# A nanobody against a Campylobacterota thioredoxin-like protein

The surface covered by the starting nanobody centred on a short helix and the following loop of its target, a thioredoxin-like fold domain-containing protein from Campylobacterota. All structures and binding outcomes here were computed, and none was measured in an assay.

Target sequence: MQDNVCHEMSAGEVLNASHAEYPLHEALIYGSRLDCAKFSKRLSCAIKHLPIRVRFSFEHDPQKAIEQGITKDPTLVLDGEIFLEGLTQAEAITEAFEKLI

Starting nanobody: QVQLVESGGGLVQAGGSLRLSCAASGYDFDDDAFGWFRQAPGKEREGVAAMTDDGDSPLYADSVKGRFTISRDKGKNTVYLQMDSLKPEDTATYYCAALERRSKGRAKFQWGQGTQVTVSS

Predicted structure:
């Protein structure tokens, strides 16, 4: 189990980057720096065993969030669509991504 | 015609508190998102806080999180910004804004005229 360590993701970092065969998804997380950091760790933990790659990016400006119709901290936009809103439990995160594939 | 009127600004010493109010007329809170914005002289306007009508998990700028609280009173059609532990860098004109959420994908932004907050050291 070489890649079981989950962690707080940095901007631009790609989860499961060594698996070039996995499809790449773009995650943009809106929220405060503290909440985004906490959520990115929970998210990476919840999905690290799935056959996907995820590139992480963050937006901390509430003005930009409101302009996109986003008003909950945190909110995950996955591949350009709102995917998860507010504090989401790890099991719910995993389930949501499993429906993706 | 929708109108947003901010009030509650003023001069306060660092460490003090203010409560800003934004009274809305001609507005249906049930479908709207609300935000507070601020602009200091010579700076770009920045978002401070945002919420939906259910009030769950509001967004805050990092610089104010833990010090400011956005809330609303549907019965009075009013949105609030409670500002605690104020610092001189919080000095700005504060604006409330309403963003009508639309199932059609078009957002309509309505702005108030602003209220001045000045925090002295």
């Amino acid at each position: 189990m070489q890649d079981n360590v989950c962690h707080e993701m940095s901007a631009g970092e790609v989860l499961n980057a060594s698996h070039a065969e996995y499809p790449l998804h773009e995650a943009l997380i809106y929220g405060s720096r503290l909440d985004c950091a906490k959520f990115s760790k929970r998210l990476s933990c919840a999905i690290k065993h799935l056959p996907i790659r995820v590139r992480f990016s963050f937006e901390h400006d509430p003005q930009k969030a409101i302009e996109q119709g986003i008003t909950k901290d945190p909110t995950l936009v996955l591949d350009g669509e709102i995917f998860l809103e507010g504090l989401t439990q790890a099991e719910a995160i995993t389930e949501a991504f499993e429906k993706l594939i | 015609q929708v109108q947003l009127v901010e009030s509650g600004g003023g001069l306060v010493q660092a460490g003090g508190s203010l409560r800003l109010s934004c009274a809305a007329s001609g507005y249906d809170f049930d479908d709207d998102a609300f935000g507070w914005f601020r602009q200091a002289p010579g700076k770009e306007r920045e978002g401070v806080a945002a919420m939906t009508d259910d009030g769950d998990s509001p967004l805050y700028a990092d610089s104010v999180k833990g010090r400011f609280t956005i809330s609303r009173d549907k019965g009075k059609n009013t949105v609030y910004l409670q500002m605690d532990s104020l610092k001189p860098e919080d000095t700005a004109t504060y604006y409330c804004a309403a963003l009508e959420r639309r199932s059609k994908g078009r957002a309509k932004f309505q702005w108030g005229q602003g209220t001045q907050v000045t925090v002295s050291s």

Numbering is sequential along each chain, and residues are the binder's unless marked as the target's. Phe37, Ala50, Leu99 and Phe109 gathered around target Ile66 on the helix. CDR2 followed the loop, with Leu59 lying along it and Asp54 and Asp56 forming salt bridges to target Lys72. Each round started from the best design so far, and only improvements were carried forward.

## CDR2 and the target loop

Round 1 put asparagine in place of Thr52, which grazed target Thr71 and Lys72, and arginine in place of Lys104, which had no lasting contact. The pair improved predicted binding and was kept. Asn52 settled against target Lys72, and Arg104 brushed target Glu81. The pose shifted: Ser57 lost its backbone hydrogen bond to target Asp73, while Phe37 and the Gly47 backbone engaged target Glu67. This reseating may explain the gain, though neither mutation can be credited alone.

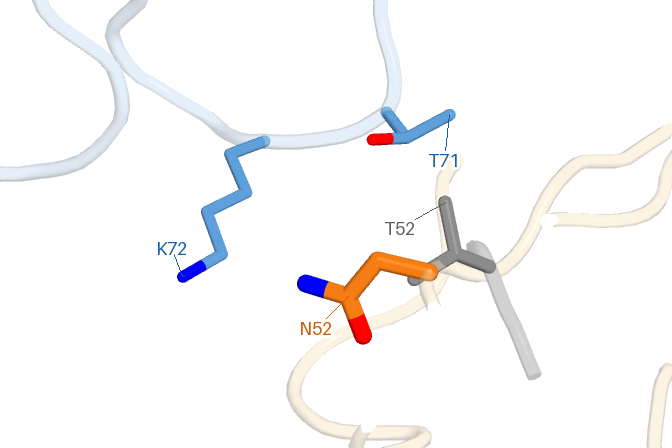
Asparagine in place of Thr52 beside target Thr71 and Lys72, with the old side chain gray, the new orange and the target blue. Here and below, any dashes link polar atoms that lie close in one sampled model; the discussion ignores those that don't recur across predictions.

Round 2 tried proline in place of Asp54, histidine in place of Leu59 and leucine in place of Phe109. Asp54 had paired with target Lys72, Leu59 had rested on target Ile66, Ile70 and Thr71, and Phe109 had skimmed the helix end. The variant was predicted to bind far less tightly than the best design so far. No reliable pose emerged, plausibly because a salt bridge was removed and a hydrophobic contact made more polar.

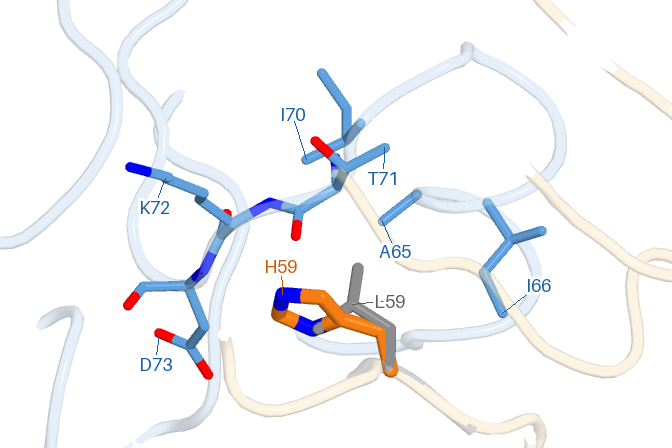
Histidine in place of Leu59, overlaid on the earlier pose near target Ile66, Ile70 and Thr71.

Round 3 brought leucine in place of both Ala50 and Asn52, valine in place of Leu59 and isoleucine in place of Leu99. Ala50 and Leu59 had shared target Ile66, Asn52 had met target Lys72, and Leu99 target Gly69. With these introduced, the nanobody became a much weaker predicted binder. It could not be placed with confidence, so crowding at position 50 is only a guess.

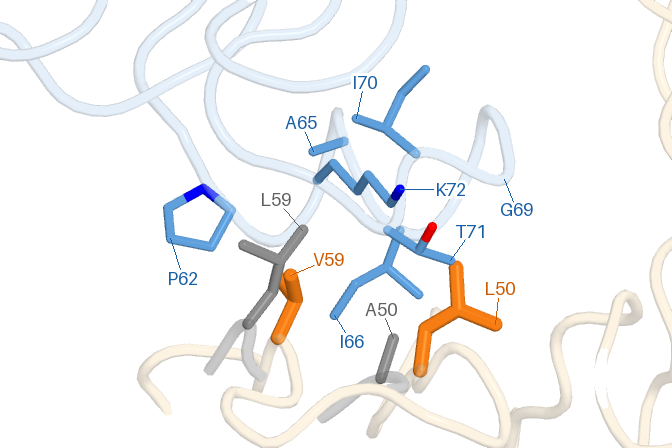
Valine in place of Leu59 and leucine in place of Ala50, near target Ile66 and Thr71.

## The helix and its neighbouring strand

Round 4 combined phenylalanine in place of Leu59, glutamate in place of Arg104, isoleucine in place of Gly105 and methionine in place of Phe109. Leu59 had spanned helix and loop, while the others had lightly touched target Glu81, Ile82 and the helix end, respectively. The computed effect was much weaker binding. Phe59 spread as far as target Tyr30 and Ile105 reached target Val77, but Gly47 lost its hydrogen bond. The added bulk may have disturbed the fit despite touching more surface.

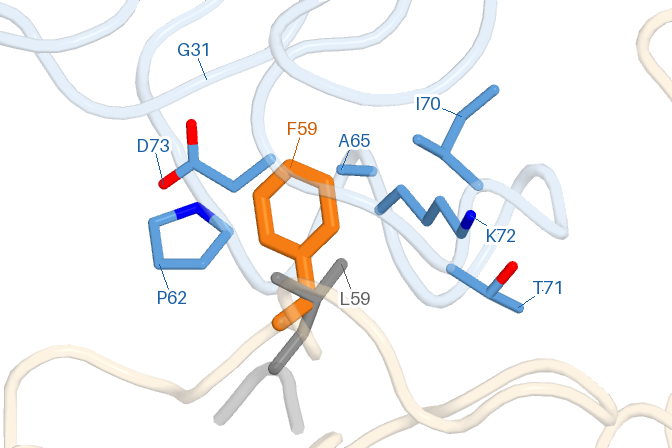
Phenylalanine in place of Leu59, among target Gly31, Pro62 and Ile70.

Consider round 5, with isoleucine in place of both Leu59, between helix and loop, and Gly105, beside target Ile82. Predicted binding worsened. Ile59 added target Pro62 and Lys72 to its neighbours, and Ile105 made a backbone hydrogen bond with target Gly80. These contacts do not explain the loss.

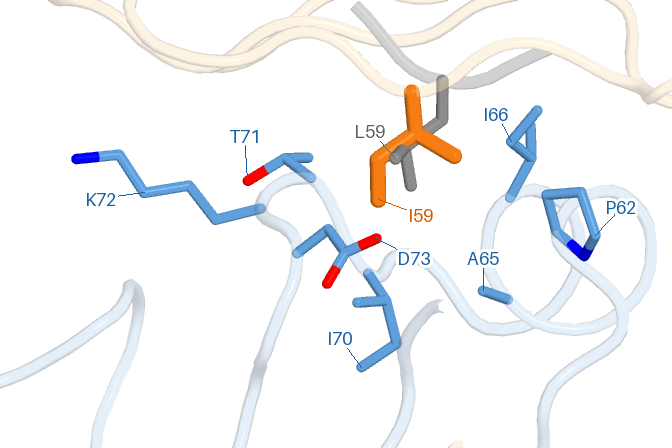
Isoleucine in place of Leu59, near target Pro62, Ile66 and Lys72.

Round 6 put proline in place of Ala33, glutamate in place of Asn52 and leucine in place of Phe109. Asn52 had leaned on target Lys72, while Ala33 grazed target Thr71 and Phe109 the helix end. This variant was modelled as binding far less tightly, and had no dependable pose. Glutamate might seem suited to a nearby lysine, but any benefit was apparently outweighed.

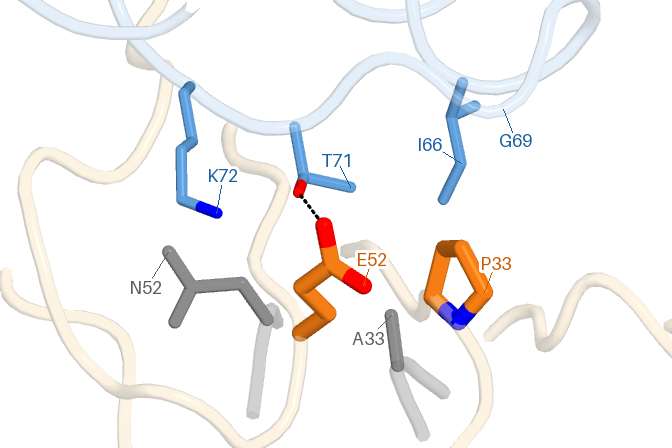
Glutamate in place of Asn52 and proline in place of Ala33, near target Thr71 and Lys72.

Round 7 used proline in place of Ala50, threonine in place of Gly105, histidine in place of Arg106 and tyrosine in place of Phe109. Only Ala50 had made firm contact, with target Ile66. Once these were in, predicted binding fell steeply. The pose was uncertain; proline, which lacks a backbone amide hydrogen, may have distorted the strand leading into CDR2.

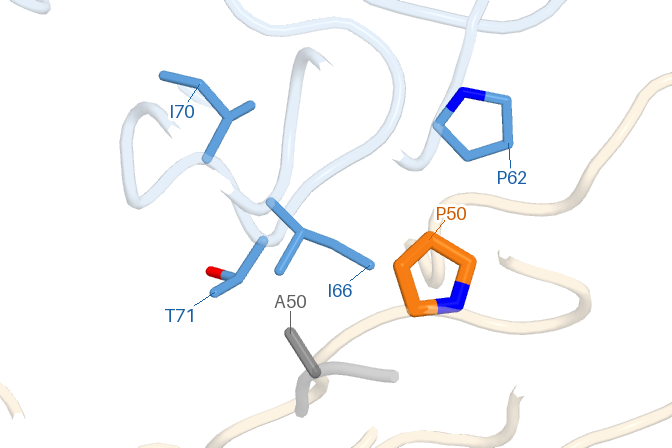
Proline in place of Ala50, near target Pro62 and Ile66.

## CDR3 and the edge of the site

Round 8 placed serine in place of Arg104, asparagine in place of Gly105 and histidine in place of Arg106. The first two had brushed target Glu81 and Ile82, and Arg106 had no steady partner. Binding was expected to be neither stronger nor weaker, so none was kept. Asn105 met target Gly80 while the others stayed free, suggesting that this stretch contributed little at that stage.

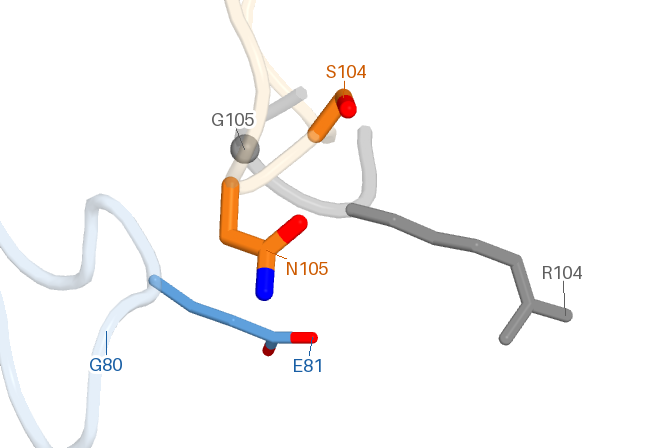
Asparagine in place of Gly105 and serine in place of Arg104 near target Gly80 and Glu81, with the old binder overlaid on the new pose.

Take round 9: alanine in place of Ser57, tyrosine in place of Arg101 and glycine in place of Phe109. Arg101 had a hydrogen bond to target Thr71 and a salt bridge to target Glu85; the others made glancing contacts. Predicted binding hardly moved, and the mutations were dropped. Tyr101 lay against target Ile82 and Glu85, perhaps compensating for the lost polar bonds, and Gly109 made no lasting contact.

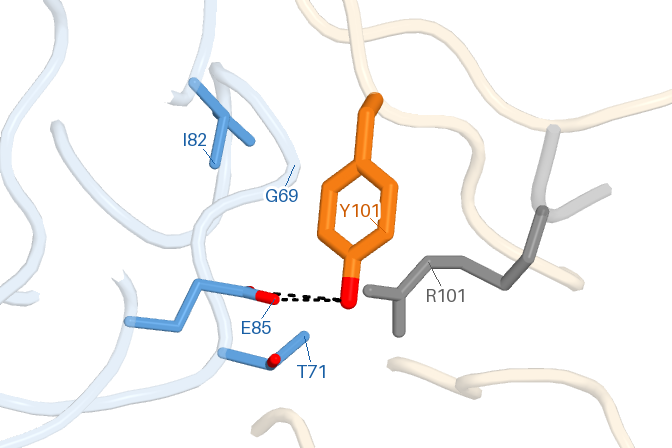
Tyrosine in place of Arg101 near target Ile82 and Glu85, with the old binder overlaid on the new pose.

## The helix end and CDR1

Round 10 tried leucine in place of Asp53 and aspartate in place of Gly55, both out of contact, with tryptophan in place of Phe109, which skimmed target Ile66, Glu67 and Gly69. The variant was predicted to bind more tightly and became the best design so far. Trp109 covered target Gly69 and hydrogen-bonded to the backbone of target Ile66. Ala33 and Asn52 engaged target Thr71 as Leu59 traded the loop for target Pro62. The indole NH, a donor phenylalanine lacks, is a plausible cause, although it was not tested alone.

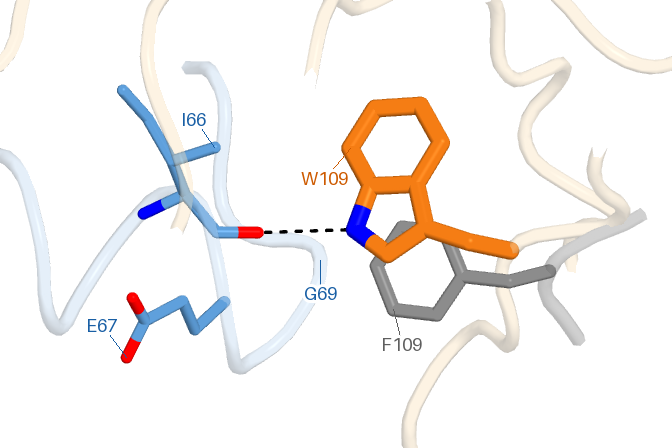
Tryptophan in place of Phe109, beside target Ile66, Glu67 and Gly69.

Round 11 brought proline in place of Ala33, threonine in place of Asp54 and phenylalanine in place of Leu99, whose respective partners were target Thr71, Lys72 and Gly69. With these, the nanobody became a far weaker binder in the model. Phe99 kept its contact, but Pro33 loosened and Thr54 made none. Losing the salt bridge probably contributed.

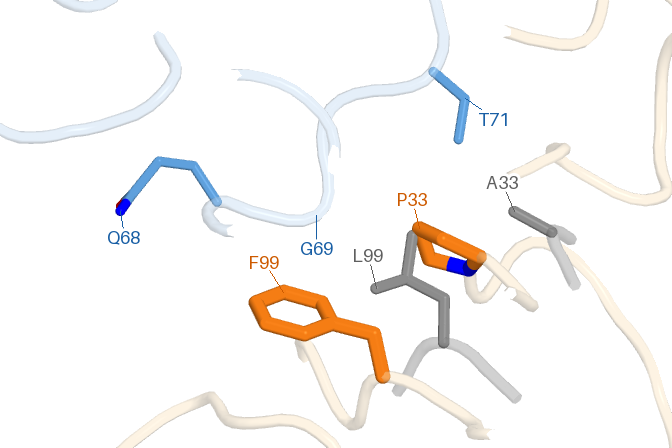
Phenylalanine in place of Leu99 and proline in place of Ala33, near target Gly69 and Thr71.

Round 12 put leucine in place of Asp28, valine in place of Asp31, tyrosine in place of Phe34 and isoleucine in place of Arg102. None had steadily touched the target. The predicted effect was stronger binding, and all were kept. The new residues also stayed out of contact, but Asn52, Leu59 and Trp109 closed around target Thr71. An indirect effect on loop shape is possible, though the contacts do not establish it.

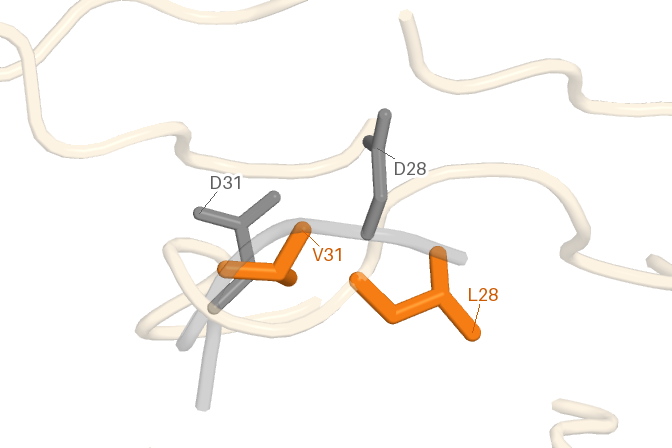
Leucine in place of Asp28 and valine in place of Asp31, with no target residue near enough to draw.

Consider round 13, with asparagine in place of Asp30, glycine in place of Ala33 and tyrosine in place of Gly105. Asp30 was free, Ala33 rested on target Thr71, and Gly105 by then shared a backbone hydrogen bond with target Ile82. Computed binding worsened. Tyr105 preserved that bond and reached target Glu81, but Gly33 lost contact. The missing methyl group may have outweighed the contacts gained.

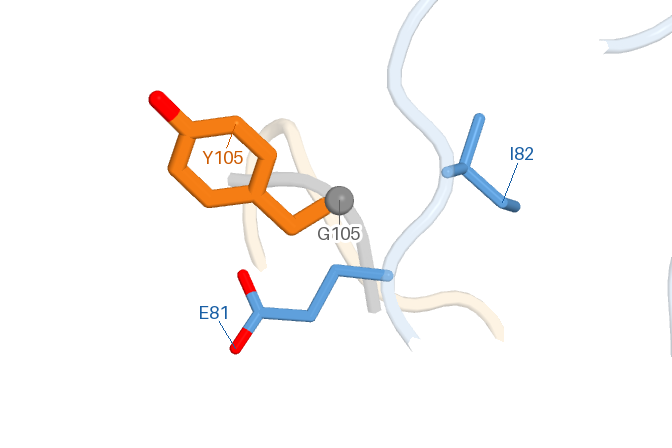
Tyrosine in place of Gly105, beside target Glu81 and Ile82.

## Around target Thr71 and Lys72

Round 14 used leucine in place of both Asn52 and Ser57, and glutamate in place of Arg106. Asn52 had hydrogen-bonded to target Thr71, Ser57 had grazed the loop, and Arg106 had come to lie against target Glu81. The variant was predicted to bind far less tightly. No trustworthy pose was found, but removing a hydrogen-bonding amide and bringing like charges together could both have hurt.

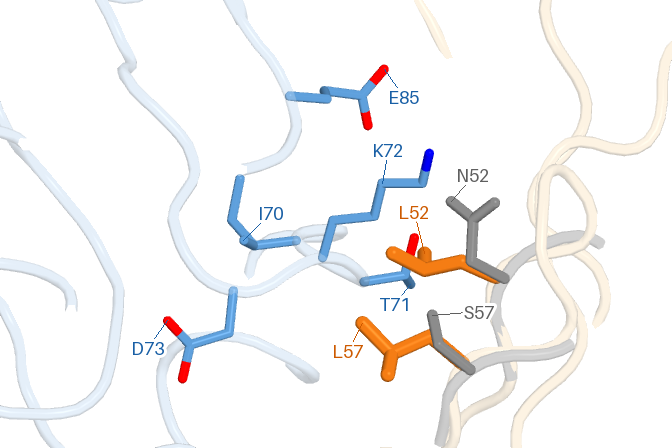
Leucine in place of Asn52 and Ser57, overlaid on the earlier pose near target Thr71 and Lys72.

Round 15 combined isoleucine in place of Leu59, lysine in place of Arg106 and isoleucine in place of Trp109. Leu59 and Trp109 had both contacted target Ile66 and Thr71, and Arg106 target Glu81. Once these were introduced, modelled binding became much weaker. Ile59 lost target Thr71, Lys106 loosened, and Ile109 merely brushed target Glu67. Loss of the indole's hydrogen bond and packing likely played a part.

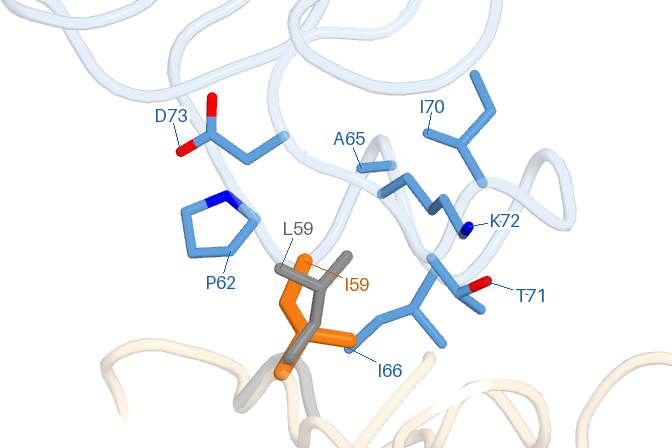
Isoleucine in place of Leu59, near target Pro62, Ile66 and Thr71.

Round 16 tried tyrosine in place of Asn52, asparagine in place of Asp55 and valine in place of Leu99. Asn52 had held target Thr71 and Lys72, Asp55 had grazed that lysine, and Leu99 had covered target Gly69. The expected effect was far weaker binding. The nanobody adopted a different pose, with hydrogen bonds from Tyr52 to the backbone of target Ile70 and from Asn55 to target Asp35. Perhaps the ring could not fit where asparagine had sat.

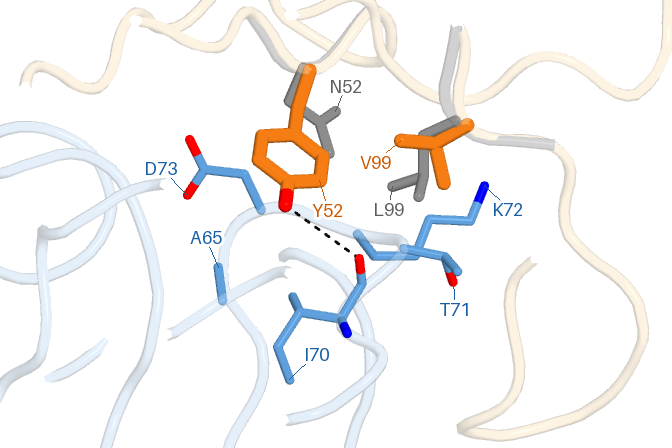
Tyrosine in place of Asn52 and valine in place of Leu99 near target Ile70 and Thr71, with the old binder overlaid on the new pose.

Take round 17: glutamate in place of Asp55, glutamine in place of Leu59 and leucine in place of Gly105. Asp55 had skimmed target Lys72, Leu59 had lain on target Ile66 and Thr71, and Gly105 had bonded to target Ile82. Predicted binding declined. Gln59 gained a hydrogen bond to the backbone of target Ile70 and Glu55 met target Lys72, but the Asp54 salt bridge and the backbone bond at position 105 disappeared, apparently a poor exchange.

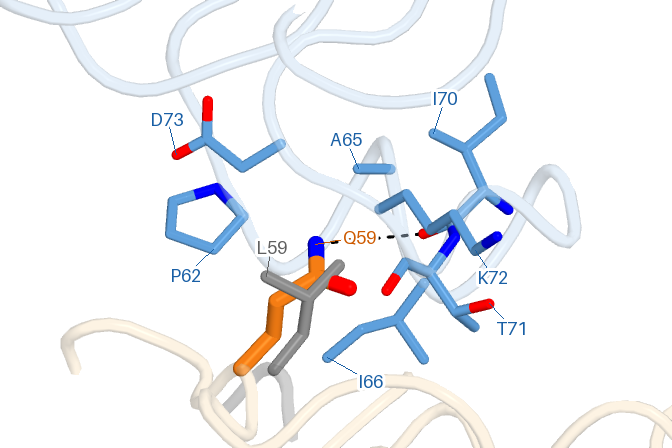
Glutamine in place of Leu59, near target Ile66, Ile70 and Thr71.

## The whole interface

The best design overall came from round 12 and carried the mutations of rounds 1, 10 and 12. It was predicted to bind far better than the start, with a confidently modelled interface.

Final nanobody: QVQLVESGGGLVQAGGSLRLSCAASGYLFDVDAYGWFRQAPGKEREGVAAMNLDDDSPLYADSVKGRFTISRDKGKNTVYLQMDSLKPEDTATYYCAALERISRGRAKWQWGQGTQVTVSS

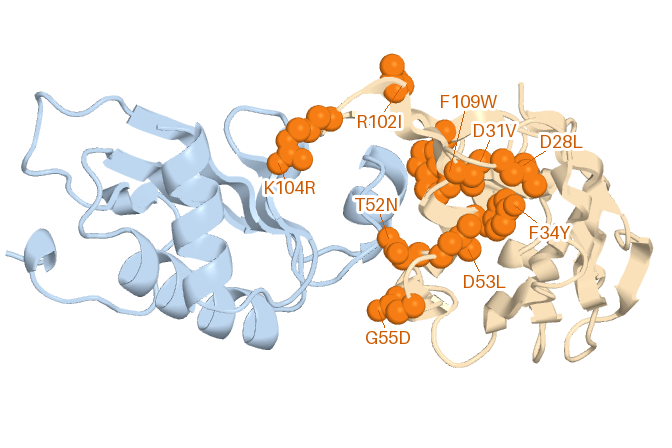
The final complex, with the target pale blue, the binder pale orange and side chains that differ from the start as orange spheres.

The predictions favor a hydrophobic cradle of Phe37, Ala50 and Leu59 around target Ile66, with Trp109 donating a hydrogen bond at the helix end. Along the loop, they favor small Ala33 and compact, polar Asn52 at target Thr71, acidic Asp54 at target Lys72, and aliphatic Leu99 over target Gly69. Backbone hydrogen bonds from Gly47 to target Glu67 and from Gly105 to target Ile82 secure the edges, with Arg106 against target Glu81.

They argue against replacing Asn52, Asp54 or Leu59, against proline at positions 33 and 50, and against large hydrophobic side chains at 105. Every such variant lowered predicted binding, even when it gained contacts, although each carried several mutations and the blame cannot be assigned to one.